Researcher: The target is a bacterial TfoX N-terminal domain-containing protein: MDPRVNSFIEFVRDQLRDLGNTTFRRMFGGYGIYAGETFFGILHAGRLYFKTNTASRVRYRDRGMEALRATAKQTLTNYYEVPADVLEDSEVLTEWARQSIAVAGIRDTRTAPARSRAKKK

The starting nanobody is: EVQLVESGGGVVQPGGSLRLSCAASGSIDEIYDEYWYRQAAGIERELIATISSSGSTWYVDSVKGRFTISRDNSENTMYLQMNSLRAEDTGLYYCAAYINAGGHFGLYWGQGTLVTVSS

Predicted starting complex, target first:
């Protein structure tokens, strides 16, 4: 691991210490950030991105933040860069992270559908 | 094992009120953030309200001023007070919470309670 990447991971982990248990898993060009099993953020190229939906990304866009451009051909339109002033304020950063965890819940497939009950015999 | 169980759904006329409850049980070390979602037929599930362990709240614009989320940490129960209900509030309402369950952190979900707003 690049020492600068490791230092940034440890900084973000410390800033999010009140969120409970967070983990960082390697992915293309960076790290995915998990709260338990919930994927809510990305570290990429020295920047922090949080998961958004249409409603929650307004506060990001009002700060001039843009969607993650993961490669020259791929933009992750639901992940927006966290503003520097938010990143440096643990309490505010944690609030924004909690919103992203909740947004990740919109498409969480762990809700049991009626058909899976029928398969229990 | 952690279970969340919603209750309080039903049929109500426009302008009416309902109070939903979400009771958490099982091996819970700590409940952090708690959430209400809703889903109308044919529509993507919508996050409508959140409450943190310290009591900080957030609401989607369509429910601000009409819905109030609250929690009772001593009973591991949260509530959604829904006032001034409208036809567009009809849907299946889910509670969820970010929970430490014996060292296993994650979102845990209820099964949903149906709210129907109709004349």
């Amino acid at each position: 691991m690049d020492p600068r990447v490791n230092s940034f991971i440890e900084f973000v982990r410390d800033q999010l210490r009140d969120l409970g248990n967070t983990t960082f898993r390697r992915m293309f060009g960076g790290y995915g950030i998990y709260a338990g099993e919930t994927f809510f953020g990305i570290l990429h190229a020295g920047r922090l991105y949080f998961k958004t939906n249409t409603a929650s990304r307004v506060r990001y866009r009002d700060r001039g933040m843009e969607a993650l451009r993961a490669t020259a051909k791929q933009t992750l339109t639901n992940y927006y860069e966290v503003p520097a002033d938010v990143l440096e304020d643990s309490e505010v950063l944690t609030e924004w992270a909690r919103q992203s965890i909740a947004v990740a819940g919109i498409r969480d497939t762990r809700t049991a559908p009626a058909r899976s009950r029928a398969k229990k015999k | 094992e952690v279970q969340l169980v919603e209750s309080g759904g039903g049929v109500v006329q426009p302008g009416g009120s309902l109070r939903l409850s979400c009771a958490a049980s099982g091996s819970i070390d700590e409940i952090y953030d708690e959430y209400w979602y809703r889903q109308a037929a044919g529509i993507e599930r919508e996050l409508i309200a959140t409450i943190s362990s310290s009591g900080s709240t957030w609401y989607v614009d369509s429910v601000k001023g009409r819905f109030t989320i609250s929690r009772d940490n001593s009973e591991n129960t949260m509530y959604l007070q829904m006032n001034s209900l409208r036809a567009e509030d009809t849907g299946l309402y889910y509670c969820a919470a970010y929970i430490n369950a014996g060292g296993h952190f994650g979102l845990y979900w209820g099964q949903g309670t149906l709210v129907t707003v109709s004349s």

Modeller: All structures and binding outcomes here are computed predictions, not measurements.

Researcher: If we introduce Phe105Tyr/Gly106Asn into the binder's CDR3, should we expect an improvement?

Modeller: No, expect a large decline. Binder Phe105 rests against target Gly20 and Asn21, while binder Gly106 grazes target Ala35. The candidate has no reliable pose, so its new contacts are unknown, and either mutation could be responsible.

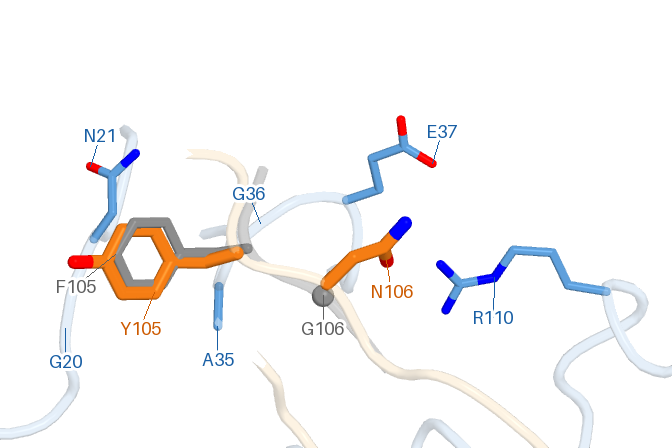
Phe105Tyr/Gly106Asn overlaid on the earlier pose near target Gly20, Asn21 and Ala35, with old side chains gray, new ones orange and target residues blue. Here and below, any dashes link polar atoms that lie close in one sampled model; the discussion ignores those that don't recur across predictions.

Researcher: Is Thr50Phe/Phe105His likely to strengthen binding?

Modeller: No, it probably weakens it greatly, and no dependable pose emerges. Binder Thr50 in CDR2 has no stable contact to lose, but phenylalanine adds bulk. Histidine, being more polar than phenylalanine, may also sit poorly against target Gly20.

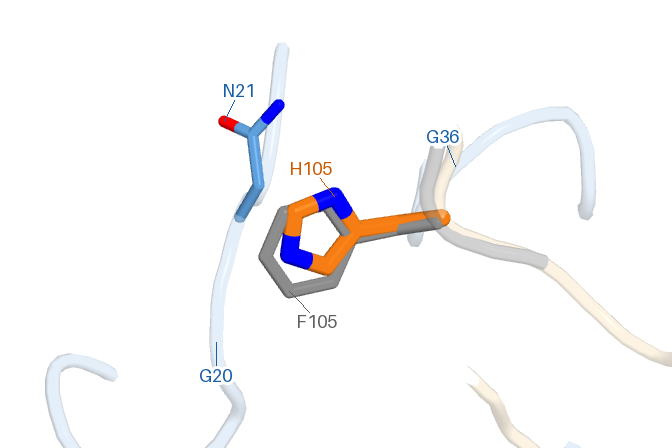
Phe105His overlaid on the earlier pose near target Gly20 and Asn21.

Researcher: If we make Asp33Trp/Phe105Ser, do we lose affinity?

Modeller: Yes, predicted affinity falls sharply, and placement becomes uncertain. Binder Asp33 in CDR1 forms a salt bridge with target Arg98, which tryptophan cannot make. Serine also removes the ring lying on target Gly20, so both losses may matter.

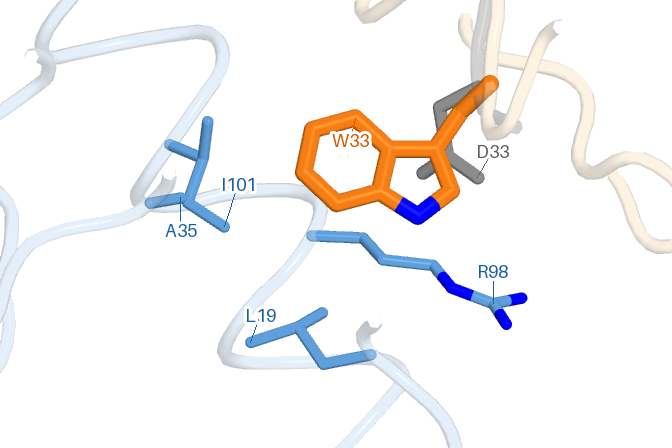
Asp33Trp near target Leu19, Arg98 and Ile101.

Researcher: Does Tyr32Phe/Leu107Asn make it bind better?

Modeller: No, it is predicted to bind far worse, with no trustworthy pose. Binder Tyr32 in CDR1 contacts target Gly20, and binder Leu107 in CDR3 meets target Ile101. One mutation removes a hydroxyl, while the other puts a polar amide at a hydrophobic contact.

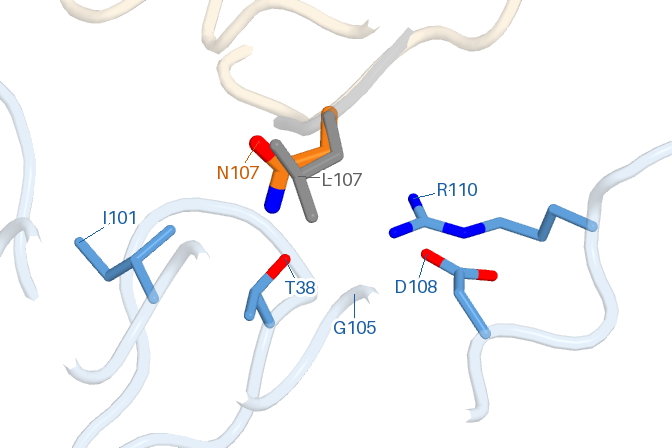
Leu107Asn overlaid on the earlier pose near target Ile101 and Gly105.

Researcher: Is the Tyr98Phe version a better binder than the current lead?

Modeller: No, it is modelled as a much poorer one. Binder Tyr98 in CDR3 lies against target Ala35. Removing only its hydroxyl leaves no reliable pose, which suggests a polar role that the starting contacts do not show.

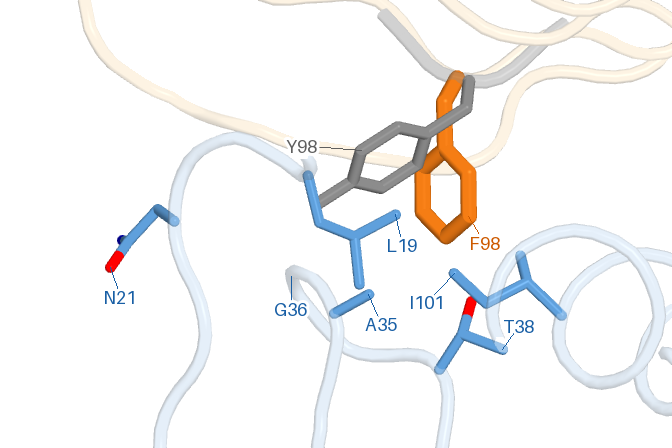
Tyr98Phe overlaid on the earlier pose near target Leu19 and Ala35.

Researcher: Should we expect Leu107Phe to improve the binder?

Modeller: No, expect a steep decline, with the pose unresolved. Phenylalanine remains hydrophobic, but its broad, rigid ring may not fit where leucine meets target Ile101.

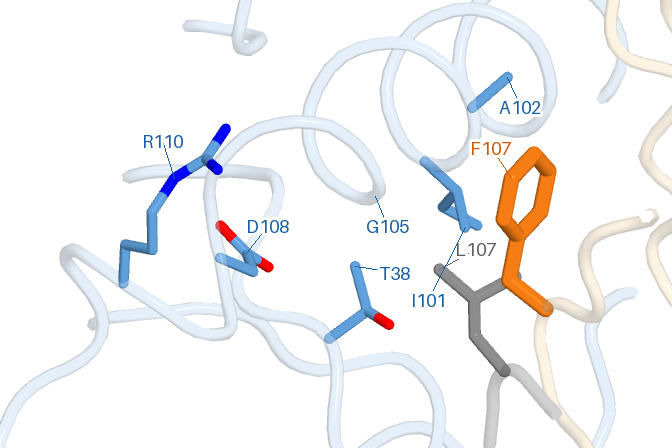
Leu107Phe near target Ile101, Ala102 and Gly105.

Researcher: Is Thr50Phe/Tyr98Thr likely to strengthen binding?

Modeller: No, it probably weakens it severely, and the candidate cannot be placed confidently. Threonine lacks the reach of the tyrosine touching target Ala35, though added bulk at binder position 50 could also contribute.

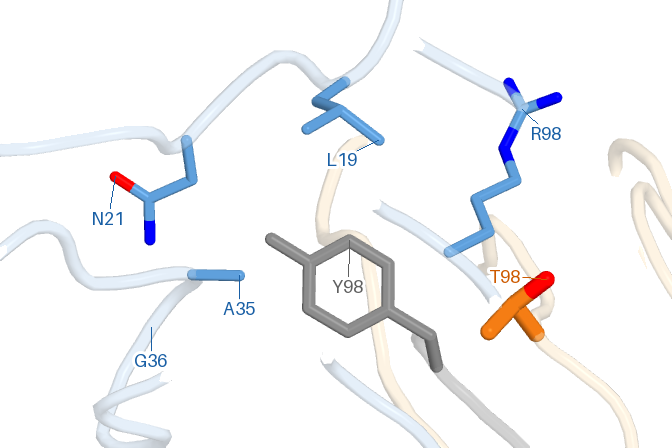
Tyr98Thr near target Leu19, Ala35 and Arg98.

Researcher: If we make Tyr98Val alone, do we lose affinity?

Modeller: Yes, computed affinity drops a long way, again without a dependable pose. Valine offers neither ring nor hydroxyl, so hydrophobicity alone seems insufficient beside target Ala35.

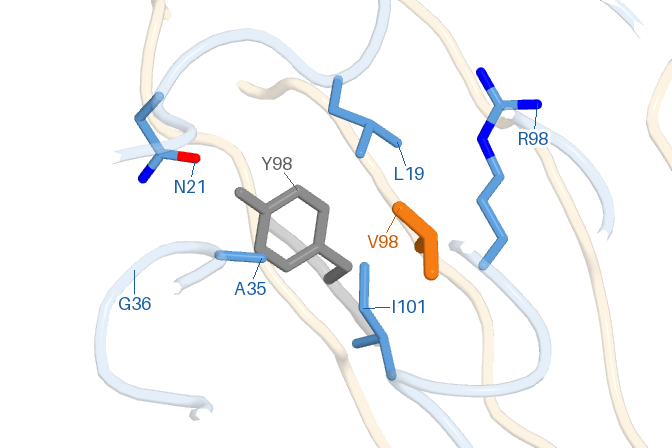
Tyr98Val near target Leu19, Ala35 and Ile101.

Researcher: Does Ser54Arg/Ser56Arg make it bind better?

Modeller: Yes, predicted binding goes up, and this becomes the current lead. Neither CDR2 serine holds a steady contact. Binder Arg56 now forms a salt bridge with target Glu95, while binder Arg54 has no regular partner. The charge pairing plausibly helps, but neither mutation is assessed alone.

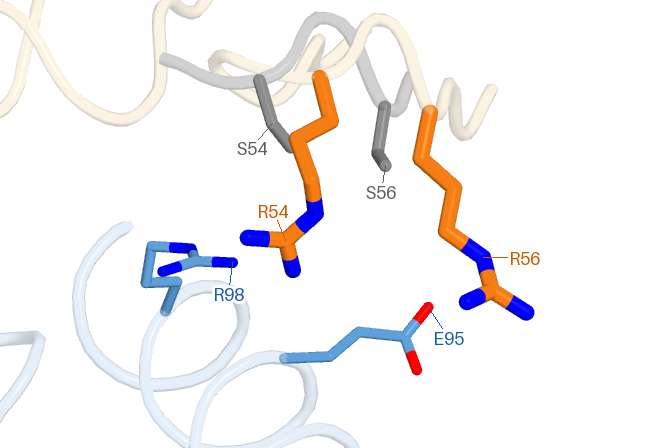
Ser54Arg/Ser56Arg near target Glu95 and Arg98.

Researcher: Is the Phe105Tyr version better than this lead?

Modeller: No, it is predicted to be a poorer binder. Either ring contacts target Leu19 and Gly20, but the pose shifts. Binder Arg54 gains target Glu91, while binder Tyr37 loses target Gly105, and binder Glu44 loses target Ile106 and its salt bridge to target Arg107. Accommodating the hydroxyl may cost contacts elsewhere.

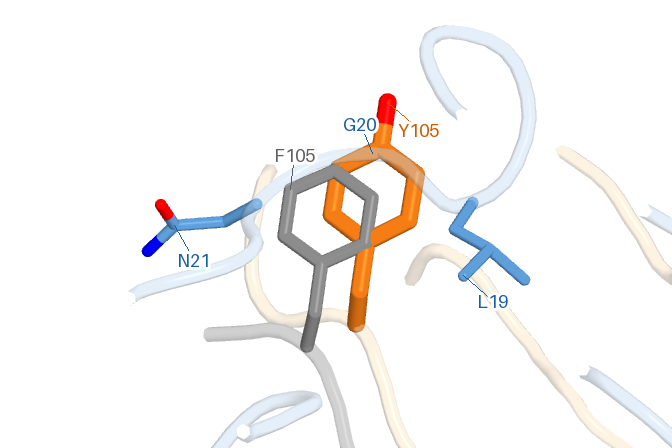
Phe105Tyr near target Leu19, Gly20 and Asn21.

Researcher: If we introduce Phe105Thr, should we expect an improvement?

Modeller: No, expect a large decline and an uncertain pose. A small, polar side chain probably cannot cover target Leu19 and Gly20 as a flat ring does.

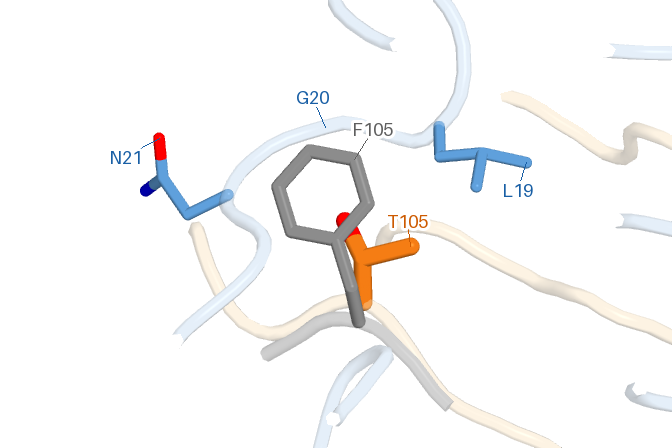
Phe105Thr overlaid on the earlier pose near target Leu19 and Gly20.

Researcher: Is His104Lys/Gly106Ala likely to strengthen binding?

Modeller: No, it probably weakens it greatly, leaving no reliable pose. Neither CDR3 residue touches the target consistently in the current lead, so contacts do not explain this. The loop's shape may depend on glycine's backbone freedom.

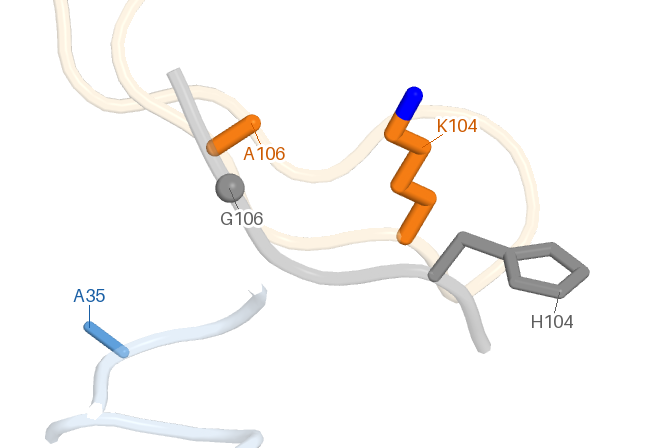
His104Lys/Gly106Ala near target Ala35.

Researcher: If we make Arg54Trp/Arg56Lys, do we lose affinity?

Modeller: Yes, modelled affinity falls steeply. Binder Lys56 keeps the salt bridge to target Glu95, and binder Trp54 brushes target Glu91 and Arg98 where arginine has no steady partner. The contacts give no clear cause, though losing a positive charge near two glutamates may matter.

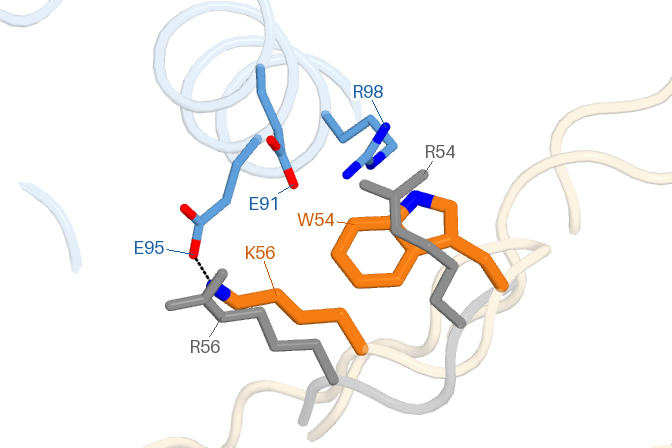
Arg54Trp/Arg56Lys near target Glu91, Glu95 and Arg98.

Researcher: Does Arg56Ser/Tyr98Ala make it bind better?

Modeller: No, it is expected to bind far worse, and its placement is unclear. Serine gives up the salt bridge to target Glu95. In the current lead, binder Tyr98 hydrogen-bonds to the target's Leu19 backbone and nestles among target Leu19, Ala35 and Ile101, a role alanine is unlikely to fill.

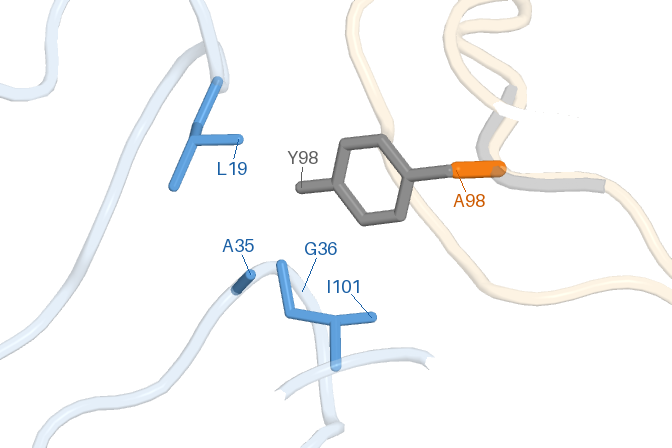
Tyr98Ala overlaid on the earlier pose near target Leu19, Ala35 and Ile101.

Researcher: Is the Tyr35Glu version better than the current lead?

Modeller: No, it is predicted to be much poorer, with no dependable pose. Binder Tyr35 in CDR1 covers Ala102 on a target helix. Burying a charge against that methyl group would probably be costly.

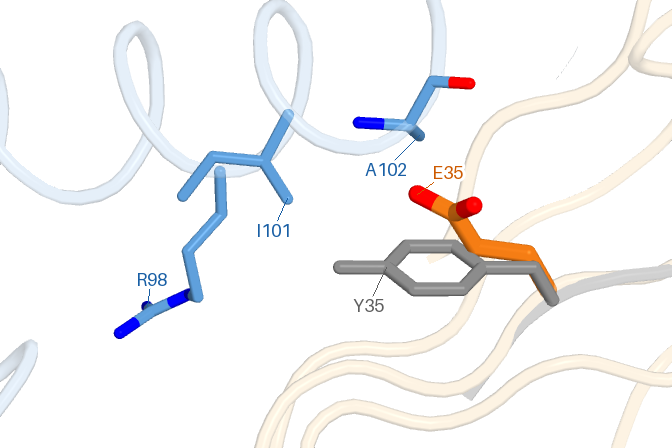
Tyr35Glu overlaid on the earlier pose near target Ile101 and Ala102.

Researcher: Should we expect Asp33Tyr/Phe105His to improve the binder?

Modeller: No, expect a severe decline. The candidate removes the charge paired with target Arg98 and makes the ring at target Leu19 and Gly20 more polar. Its pose is too uncertain to reveal replacement contacts.

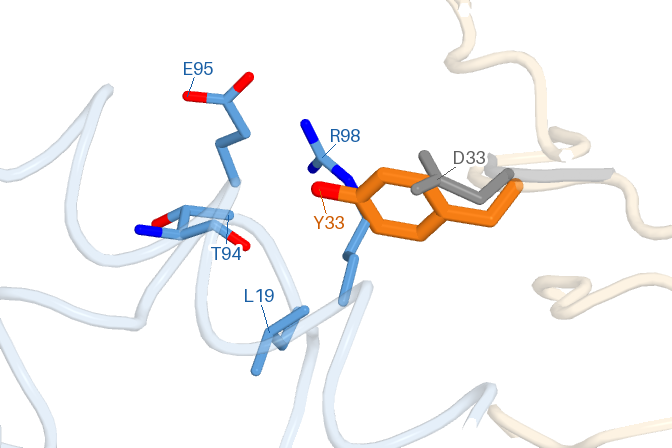
Asp33Tyr overlaid on the earlier pose near target Glu95 and Arg98.

Researcher: Is Asp33Tyr/Tyr35Glu likely to strengthen binding?

Modeller: No, it probably weakens it greatly, and no convincing pose remains. Acid and ring effectively trade places in CDR1, which seems to mismatch their partners, the target's charged Arg98 and nonpolar Ala102.

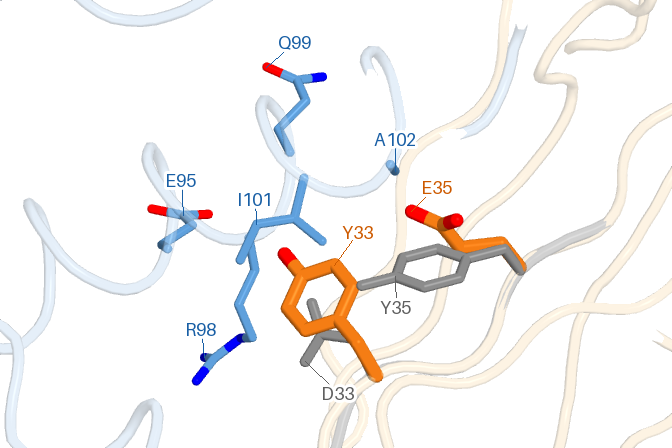
Asp33Tyr/Tyr35Glu overlaid on the earlier pose near target Arg98 and Ala102.

Researcher: If we make Tyr35Phe, do we lose affinity?

Modeller: No, predicted affinity rises greatly, and this becomes the current lead. The ring still covers target Ala102, and dropping the hydroxyl may avoid burying a polar group. Binder Ser52, Arg54 and Trp58 gain contacts with target Glu95, Glu91 and Ser56, respectively. Binder Tyr37 loses target Gly105, and binder Tyr98 loses target Ala35.

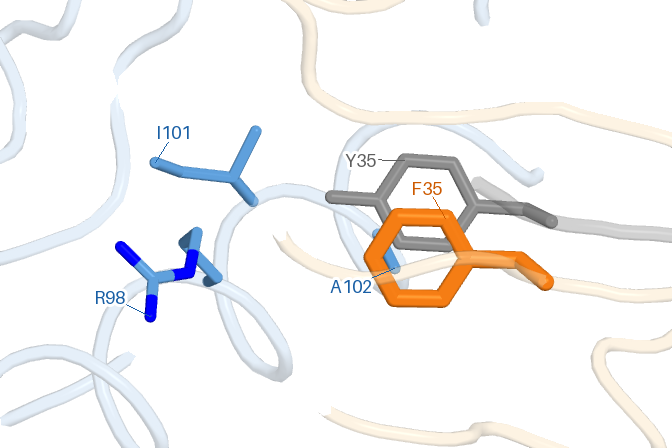
Tyr35Phe near target Arg98, Ile101 and Ala102.

Researcher: Does Glu30Arg/Trp58Pro make it bind better?

Modeller: Yes, predicted binding goes up, and both mutations are kept. Binder position 30 in CDR1 has no steady contact either way. In CDR2, tryptophan lies against target Ala55 and Ser56, whereas proline only skims target Ala55 and Gln99. Binder Thr50 now hydrogen-bonds to target Gln99 and binder Leu47 reaches target Val103, while binder Tyr37 loses target Ile106 and binder Arg54 loses its salt bridge to target Glu91. Removing bulk may let the surfaces settle differently, but the charge reversal could also contribute.

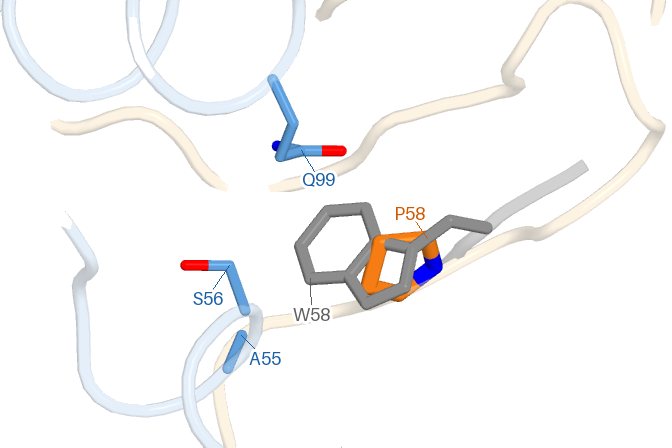
Trp58Pro near target Ala55, Ser56 and Gln99.

Researcher: Which design ranks best overall?

Modeller: The one carrying Glu30Arg/Tyr35Phe/Ser54Arg/Ser56Arg/Trp58Pro, predicted to bind far better than the start: EVQLVESGGGVVQPGGSLRLSCAASGSIDRIYDEFWYRQAAGIERELIATISSRGRTPYVDSVKGRFTISRDNSENTMYLQMNSLRAEDTGLYYCAAYINAGGHFGLYWGQGTLVTVSS

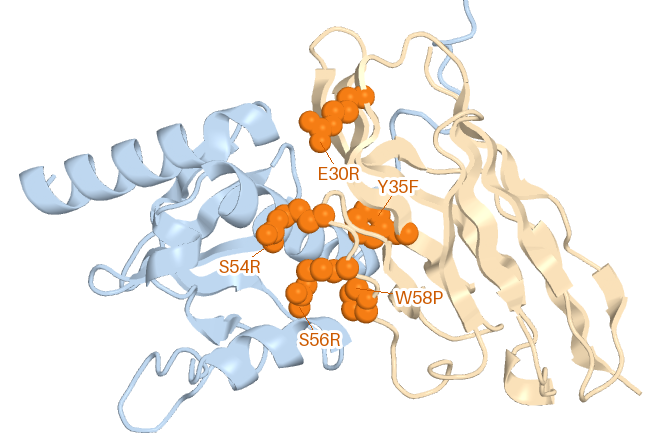
The final complex, with the target pale blue, the binder pale orange and side chains that differ from the start as orange spheres.

Researcher: What does this target want from a binder?

Modeller: The predictions favor nonpolar rings at two binder positions: Phe35 over target Ala102, and Phe105 over target Leu19 and Gly20. At binder position 98 they favor tyrosine, whose ring meets target Leu19, Arg98 and Ile101 and whose hydroxyl can bond to the Leu19 backbone.

They also favor complementary charges, with binder Asp33 against target Arg98 and arginine in CDR2 near target Glu95. In the final design binder Arg54 makes that salt bridge, while binder Arg56 sits near the like-charged target Arg59, so the pairing depends on the pose. Binder Thr50, Ser52 and Ser53 add hydrogen bonds to target Gln99, Glu95 and Arg98, respectively. From the binder's framework, Tyr37 bonds to the target's Ala102 backbone, while Leu47 and Trp109 add packing.

The predictions disfavor a charge or hydroxyl at binder position 35, tyrosine or threonine at 105, a replacement for Tyr98, and phenylalanine at 107. Changes to binder Asp33 and Gly106 also fare badly, though only ever in combination, so the case for keeping them is less direct.